# Side-chain substitutions in a minibinder against MutT

A tryptophan on one strand of the target, contacted by both interface helices of the starting binder, is the most distinctive residue of this site. The target is the 8-oxo-dGTP pyrophosphatase MutT, a NUDIX family enzyme from Hyphomicrobiales, and the binder is a 69-residue minibinder. All structures and binding effects are computed with a model rather than measured.

Target sequence: MMDQRALEPYSAADFRARALQRAAPGPSDDVNGDHRLNPNSRKDIVREGLRPAAVLVPVIDRPEGATMLLTKRTEKLKSHPGQIAFPGGRVDPGDVSVEAAAMREADEEIGLKGEFIEIVGQLSDYYSGSGFRITPVLSVVRPGFTLTINPDEVDDTFEVPLRFLMDAANHHTDSRIWNNIERYFYTMPYDGRHIWGVTAGIIRAVHDRLYA

Starting binder: MNYKEYLTEENYKQLKEQMKELAKEHPEYDRKYIVLFEMLFMYMLGVITDEDEDLDYDFFEKAYDEVMQ

Predicted starting complex, target first:
Amino acid sequence: MMDQRALEPYSAADFRARALQRAAPGPSDDVNGDHRLNPNSRKDIVREGLRPAAVLVPVIDRPEGATMLLTKRTEKLKSHPGQIAFPGGRVDPGDVSVEAAAMREADEEIGLKGEFIEIVGQLSDYYSGSGFRITPVLSVVRPGFTLTINPDEVDDTFEVPLRFLMDAANHHTDSRIWNNIERYFYTMPYDGRHIWGVTAGIIRAVHDRLYA
Amino acid sequence: MNYKEYLTEENYKQLKEQMKELAKEHPEYDRKYIVLFEMLFMYMLGVITDEDEDLDYDFFEKAYDEVMQ
């Protein structure tokens, strides 16, 4: 008999099934990025000189409902201090794949060991304005792990219900102006956490590919 | 790209007005968060990148202090 939790929407098993079916990059010119909310900026996407990066999208298989594990970057960092982010970073020359890079970074930043991680797919690259071509690596994480935060990289970790993040009603749009150009971005506030920018853009891409 | 190329009197004025509006709309945001938010917005735009290692945090803090005083 099938596990009833495996049939429920927004369970880890449901996420796995959707990712395995839908989350290979297809043949397409479309990439993820802020141009999804800012179509006039599509011509301005920098495509050359981008540094490859990978992030782990870690969906935790909790009995009460799946969650997504996020970090808060330490405020001591020069780049993106205090930003809510997925575990991840640059792809190093020694990484055999983007999946390996995402898993290595998760281990280095928060001590999440690979034995708990099941890779279930990846999304199309997200082109960031900050100079990265980011591959989101989708995963299901078995409970029972112990995190060891590296305080040189991460101040905190927290979990957000997958149901909350995959509900488009929680995907708010905001904007700011620079050089007389208004730019839009997603914001997904949760329990005093300000999830926005690139991280919210990647979460929206998960929603659009797997749940829309 | 060097964000100082976009550092005009008009862009500085817009930055200050947006900090003021953000603080008004979100009284729960403190000084550090508002300064950080505007810096991260410039990362999102690609005006600053990881290669801009000489990022001037004092510039954003001064802008906040000018508009909130």

Each mutant is compared with the parent sequence, the best binder design at that point.

## Leucine 45 to phenylalanine and threonine 49 to serine

This pair is predicted to make no real difference to affinity. Binder Leu45, on helix 2, rests against target Trp178 and Arg183, while phenylalanine keeps Arg183 and trades Trp178 for Asp34 and Phe185. In the following loop, binder Ser49 lacks threonine's contact with target Ser130. The gains and losses may cancel, and neither substitution is kept.

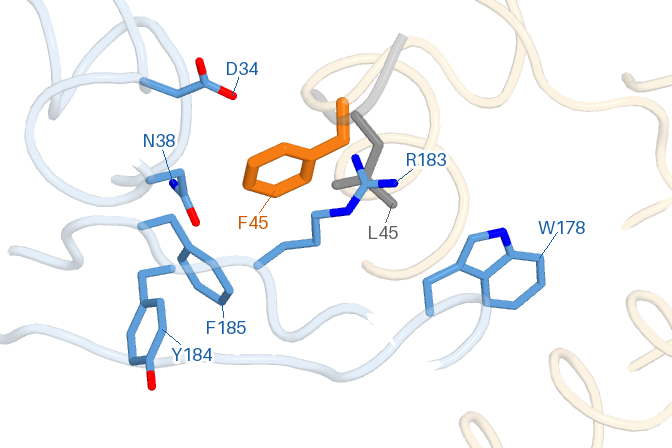
Leucine 45 to phenylalanine, with the old side chain gray, the new one orange and target residues, including Trp178, Arg183 and Phe185, blue. These views use one predicted model apiece and draw its polar contacts as dashes; only those that persist from model to model count as bonds in the text.

## Leucine 40 to asparagine and leucine 45 to isoleucine

In this mutant, interaction with the target is predicted to be strongly favored. Binder Asn40, on helix 2, retains leucine's contacts with target His80, Gln83 and Trp196, and adds hydrogen bonds to Gln83 and the Pro81 backbone. Binder Ile45 meets the same target residues as leucine. The amide plausibly satisfies polar groups that a hydrocarbon cannot, although its effect is not isolated. Both substitutions enter the parent sequence.

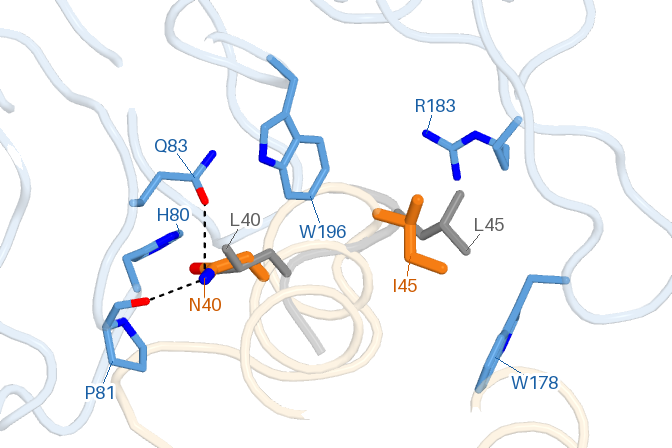
Leucine 40 to asparagine and leucine 45 to isoleucine, with target His80, Pro81, Gln83, Trp178 and Arg183.

## Asparagine 40 to leucine and tyrosine 43 to aspartate

The modelled complex is far less tight than that of the parent sequence. Binder Leu40 forfeits the hydrogen bonds to target Pro81 and Gln83. One helical turn along, binder Asp43 gains a hydrogen bond to target His80 but loses tyrosine's bond to the Lys78 backbone and its packing against Ser79 and Ser130. Lost hydrogen bonds or the cost of desolvating a carboxylate could be responsible, and both substitutions are dropped.

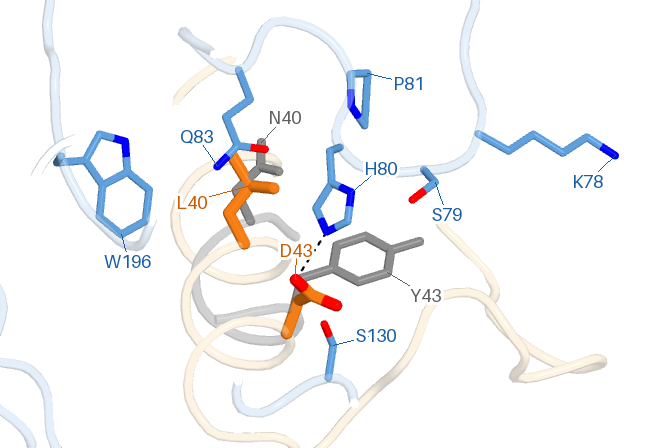
Asparagine 40 to leucine and tyrosine 43 to aspartate, with target Lys78, His80, Pro81, Gln83 and Ser130.

## Glutamine 14 to arginine and glutamine 18 to arginine

These helix 1 substitutions are expected to disfavor complex formation. Binder Gln14 lies against target Trp178 and hydrogen bonds to Asn179, whereas arginine bonds only to Asn180. Binder Arg18 preserves the bond to the backbone of target Ile177 but lies against Arg176, where like charges may repel. The parent sequence is retained.

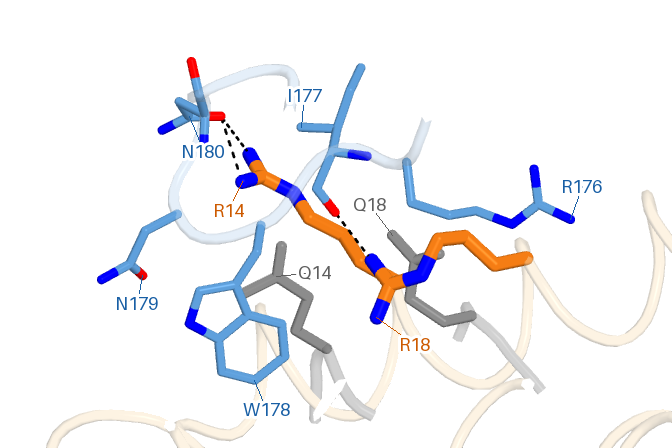
Glutamines 14 and 18 to arginine, with target Arg176 through Asn180.

## Phenylalanine 41 to aspartate and tyrosine 43 to lysine

This mutant is predicted to be a much weaker binder than the parent sequence. Binder Phe41, on helix 2, ordinarily sits among target Arg176, Trp178, Arg183 and Phe185, while binder Tyr43 covers target Ser79, His80 and Ser130. The mutant cannot be placed reliably, so its contacts are unknown. Replacing both rings with charges probably removes important packing, and the pair is discarded.

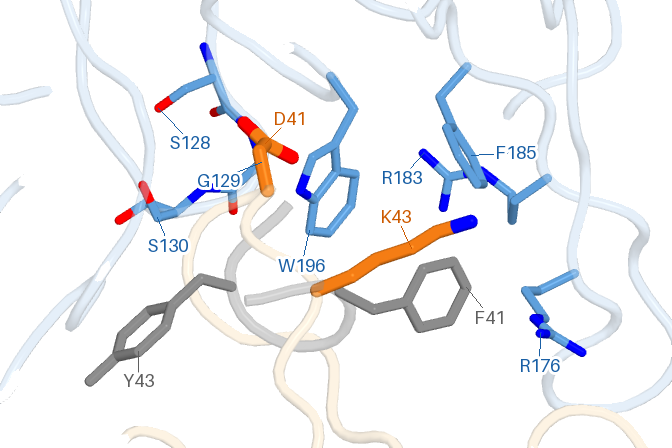
Phenylalanine 41 to aspartate and tyrosine 43 to lysine, overlaid on the parent pose, with target Ser130, Arg176, Arg183 and Phe185.

## Asparagine 11 to leucine and leucine 36 to isoleucine

Predicted recognition of the target is about equal to that of the parent sequence. On helix 1, binder Leu11 still touches target Trp178 and replaces a hydrogen bond to Asn179 with packing. On helix 2, binder Ile36 keeps target Glu75 but loses Pro81. These exchanges appear tolerated, but neither is carried forward.

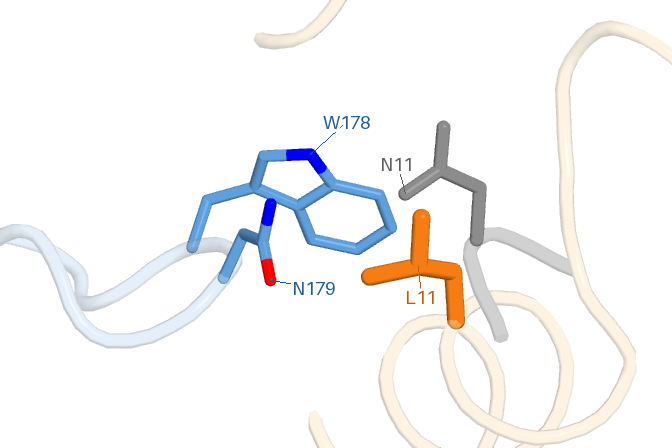
Asparagine 11 to leucine, with target Trp178 and Asn179.

## Asparagine 11 to serine and methionine 39 to leucine

The prediction for this pair is essentially unchanged affinity. Binder Ser11 stays against target Trp178 without bonding to Asn179, again suggesting that this bond is dispensable. Binder Leu39, on helix 2, offers target Pro81 a nonpolar contact much as methionine does. The parent sequence stands.

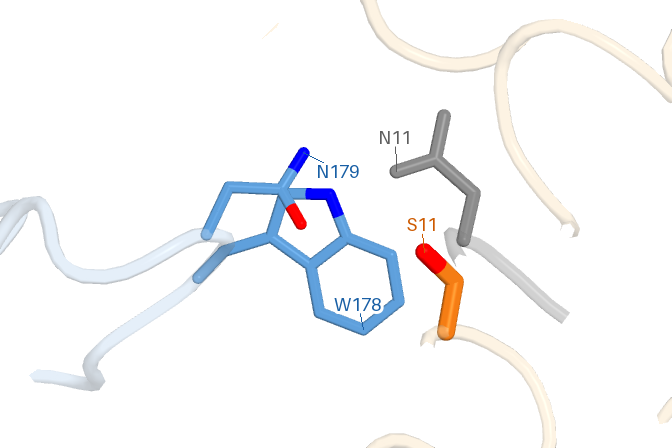
Asparagine 11 to serine, with target Trp178 and Asn179.

## Tyrosine 43 to histidine

With this substitution, interaction with the target is expected to be largely unaffected. Binder His43 maintains the hydrogen bond to the backbone of target Lys78 and the packing against Ser79 and His80, but loses contact with Ser130. A smaller polar ring thus seems sufficient, though tyrosine remains in the parent sequence.

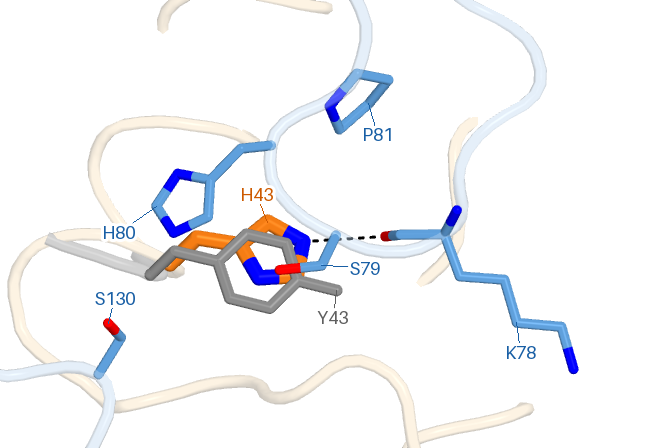
Tyrosine 43 to histidine, with target Lys78, Ser79, His80 and Ser130.

## Tyrosine 29 to tryptophan

The mutant complex is predicted to be tighter than that of the parent sequence. Binder Tyr29, in the loop before helix 2, has no stable target contact in the parent, whereas tryptophan rests against target His194, probably because its larger ring reaches further. Elsewhere, binder Glu21 gains a salt bridge to target Arg176, while binder Gln18 and Tyr43 lose hydrogen bonds to the target backbone. Trp29 joins the parent sequence.

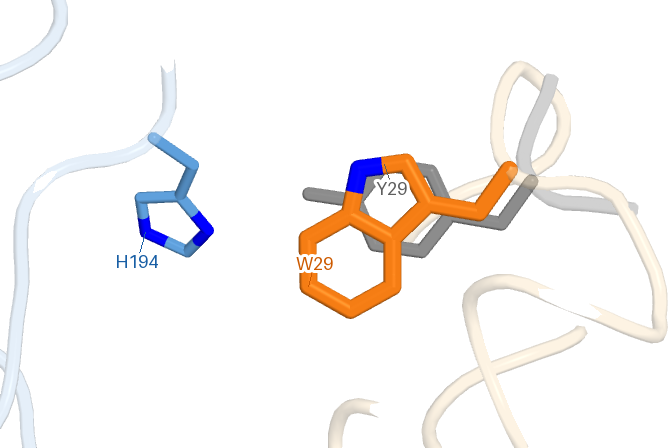
Tyrosine 29 to tryptophan, with target His194.

## Glutamine 14 to glutamate and leucine 55 to proline

In the model, this pair disfavors complex formation. Binder Glu14 keeps its contacts with target Trp178 and the Asn179 backbone but loses the bond to the Asn179 side chain. Binder position 55, in a loop, makes no persistent target contact with either residue. The loss of glutamine's amide or proline's restriction of the backbone could explain the result, and neither substitution is kept.

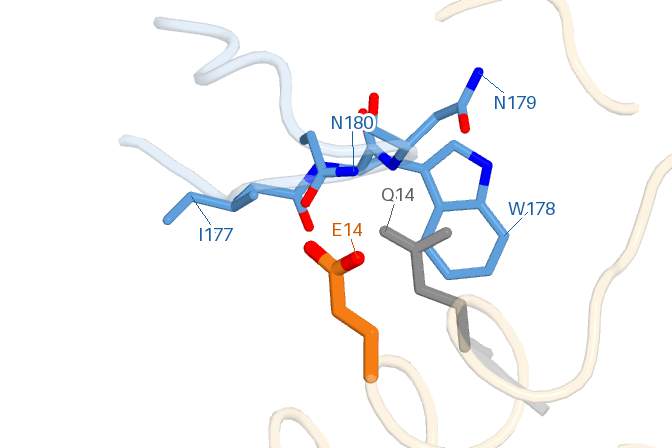
Glutamine 14 to glutamate, with target Ile177 through Asn180.

## Methionine 39 to phenylalanine

This mutant is computed to be a weaker binder than the parent sequence. Both side chains touch target Pro81, so the local contacts do not explain the difference. The rigid ring may shift the binder, since its Gln14 leaves target Trp178 and its Glu21 loses the salt bridge to target Arg176. Methionine is retained.

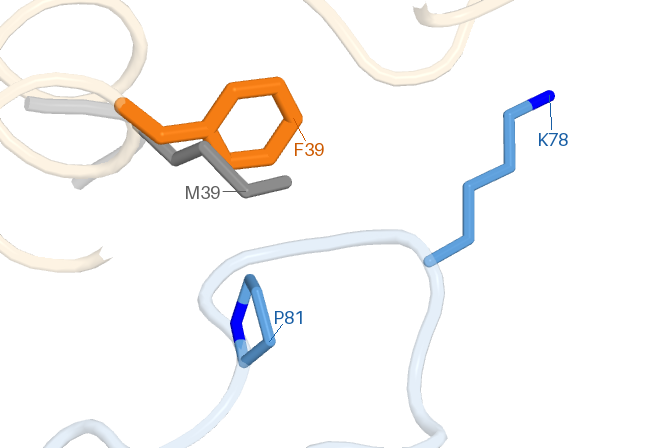
Methionine 39 to phenylalanine, with target Lys78 and Pro81.

## Glycine 46 to threonine

Predicted recognition of the target is far poorer than in the parent sequence. Binder Gly46, just past helix 2, only grazes target Gly129. Threonine adds a backbone hydrogen bond to target Ser130, but binder Val47 and Asp50 lose their packing against target Trp178 and Phe132, respectively. Glycine may permit a turn that a β-branched residue distorts, and it stays in place.

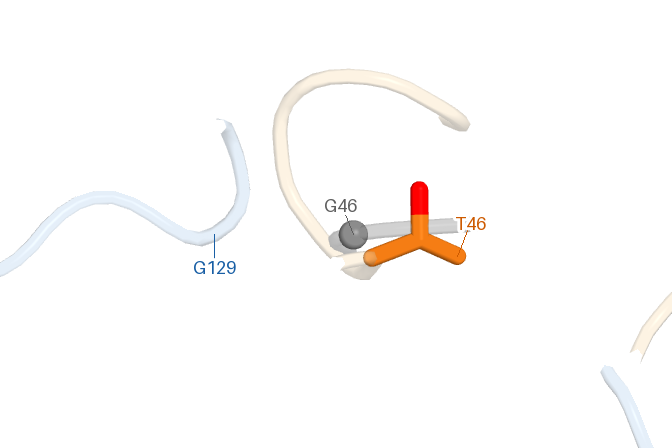
Glycine 46 to threonine, with target Gly129.

## Glutamate 38 to leucine

The expectation here is no real change in affinity. Binder Glu38, on helix 2, forms a salt bridge with target Arg176 in the starting design, but in the parent sequence it merely brushes Trp178. Leucine makes no lasting target contact, so little appears to be at stake. The substitution is not adopted.

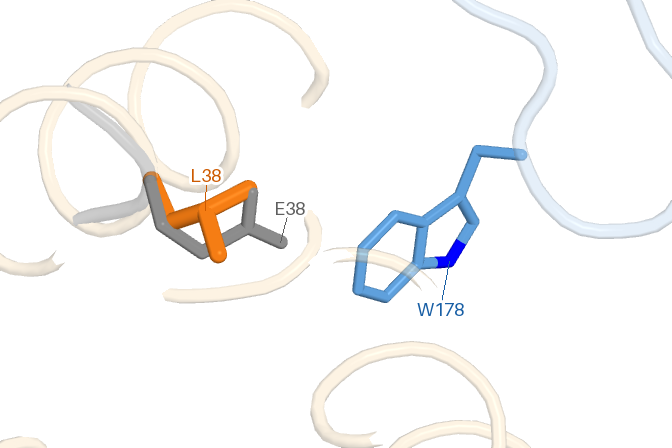
Glutamate 38 to leucine, with target Trp178.

## Glutamine 18 to asparagine and asparagine 40 to leucine

In this mutant, interaction with the target is predicted to be strongly disfavored. Binder Asn18 exchanges a hydrogen bond to target Arg176 for one to the Ile177 backbone. Binder Leu40 packs more widely than asparagine but cannot bond to the backbone of target Pro81. Both mutants that restore this leucine fare much worse, which implicates position 40, although each carries another substitution. The pair is dropped.

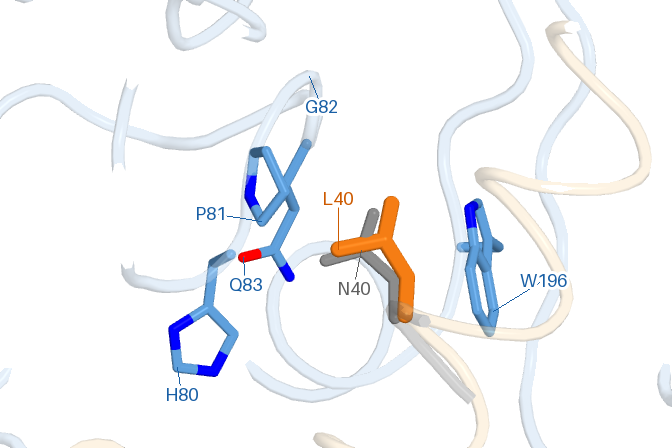
Asparagine 40 to leucine, with target His80, Pro81, Gln83 and Trp196.

## Phenylalanine 41 to leucine

The modelled complex is less tight than that of the parent sequence. Binder Leu41 keeps target Arg176 and Phe185 but exchanges Arg183 for Trp196, and salt bridges to target Arg176 and Arg51 disappear elsewhere. A flat aromatic ring probably suits this surface of arginines and phenylalanine better than a branched chain does. Phenylalanine is retained.

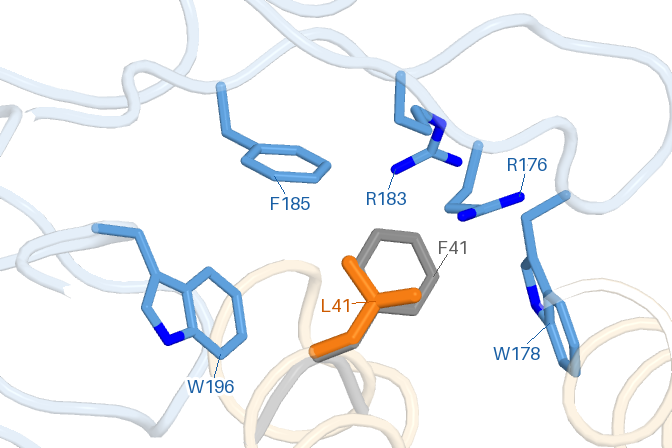
Phenylalanine 41 to leucine, with target Arg176, Arg183, Phe185 and Trp196.

## The final design and the preferences of the site

The best design combines tyrosine 29 to tryptophan, leucine 40 to asparagine and leucine 45 to isoleucine. It is predicted to bind far better than the starting design, and its interface is modelled with confidence.

Final binder: MNYKEYLTEENYKQLKEQMKELAKEHPEWDRKYIVLFEMNFMYMIGVITDEDEDLDYDFFEKAYDEVMQ

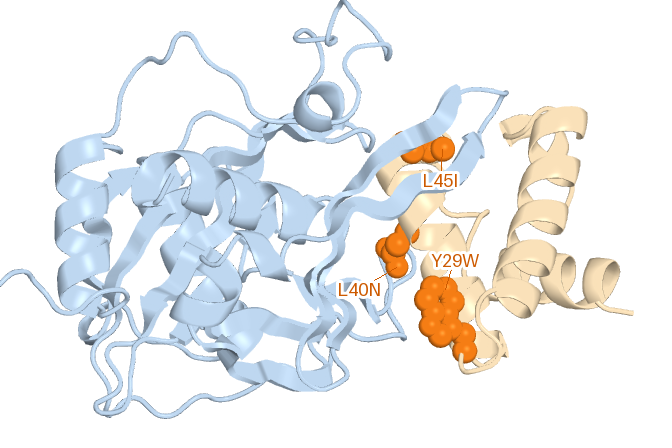
The final complex, with the target pale blue, the binder pale orange and side chains that differ from the start as orange spheres.

The predictions favor a binder whose helix 2 combines polar and aromatic side chains. Asparagine appears preferred at position 40, facing the backbone of target Pro81, although it is never tested alone. Position 41 favors phenylalanine against target Arg176, Arg183 and Phe185, and position 43 accepts tyrosine or histidine beside target His80. Outside this helix, the predictions favor tryptophan at position 29 against target His194 and glycine at position 46. Paired substitutions more tentatively support glutamines at positions 14 and 18, along target Arg176 to Asn179.

Binder positions 11, 36 and 38 tolerate the substitutions tried, and position 45 appears to accept several nonpolar residues. The predictions argue against phenylalanine at position 39, leucine at 41 and threonine at 46. On the evidence of paired substitutions only, they also discourage leucine at 40 and the charged residues tried at 14, 18, 41 and 43.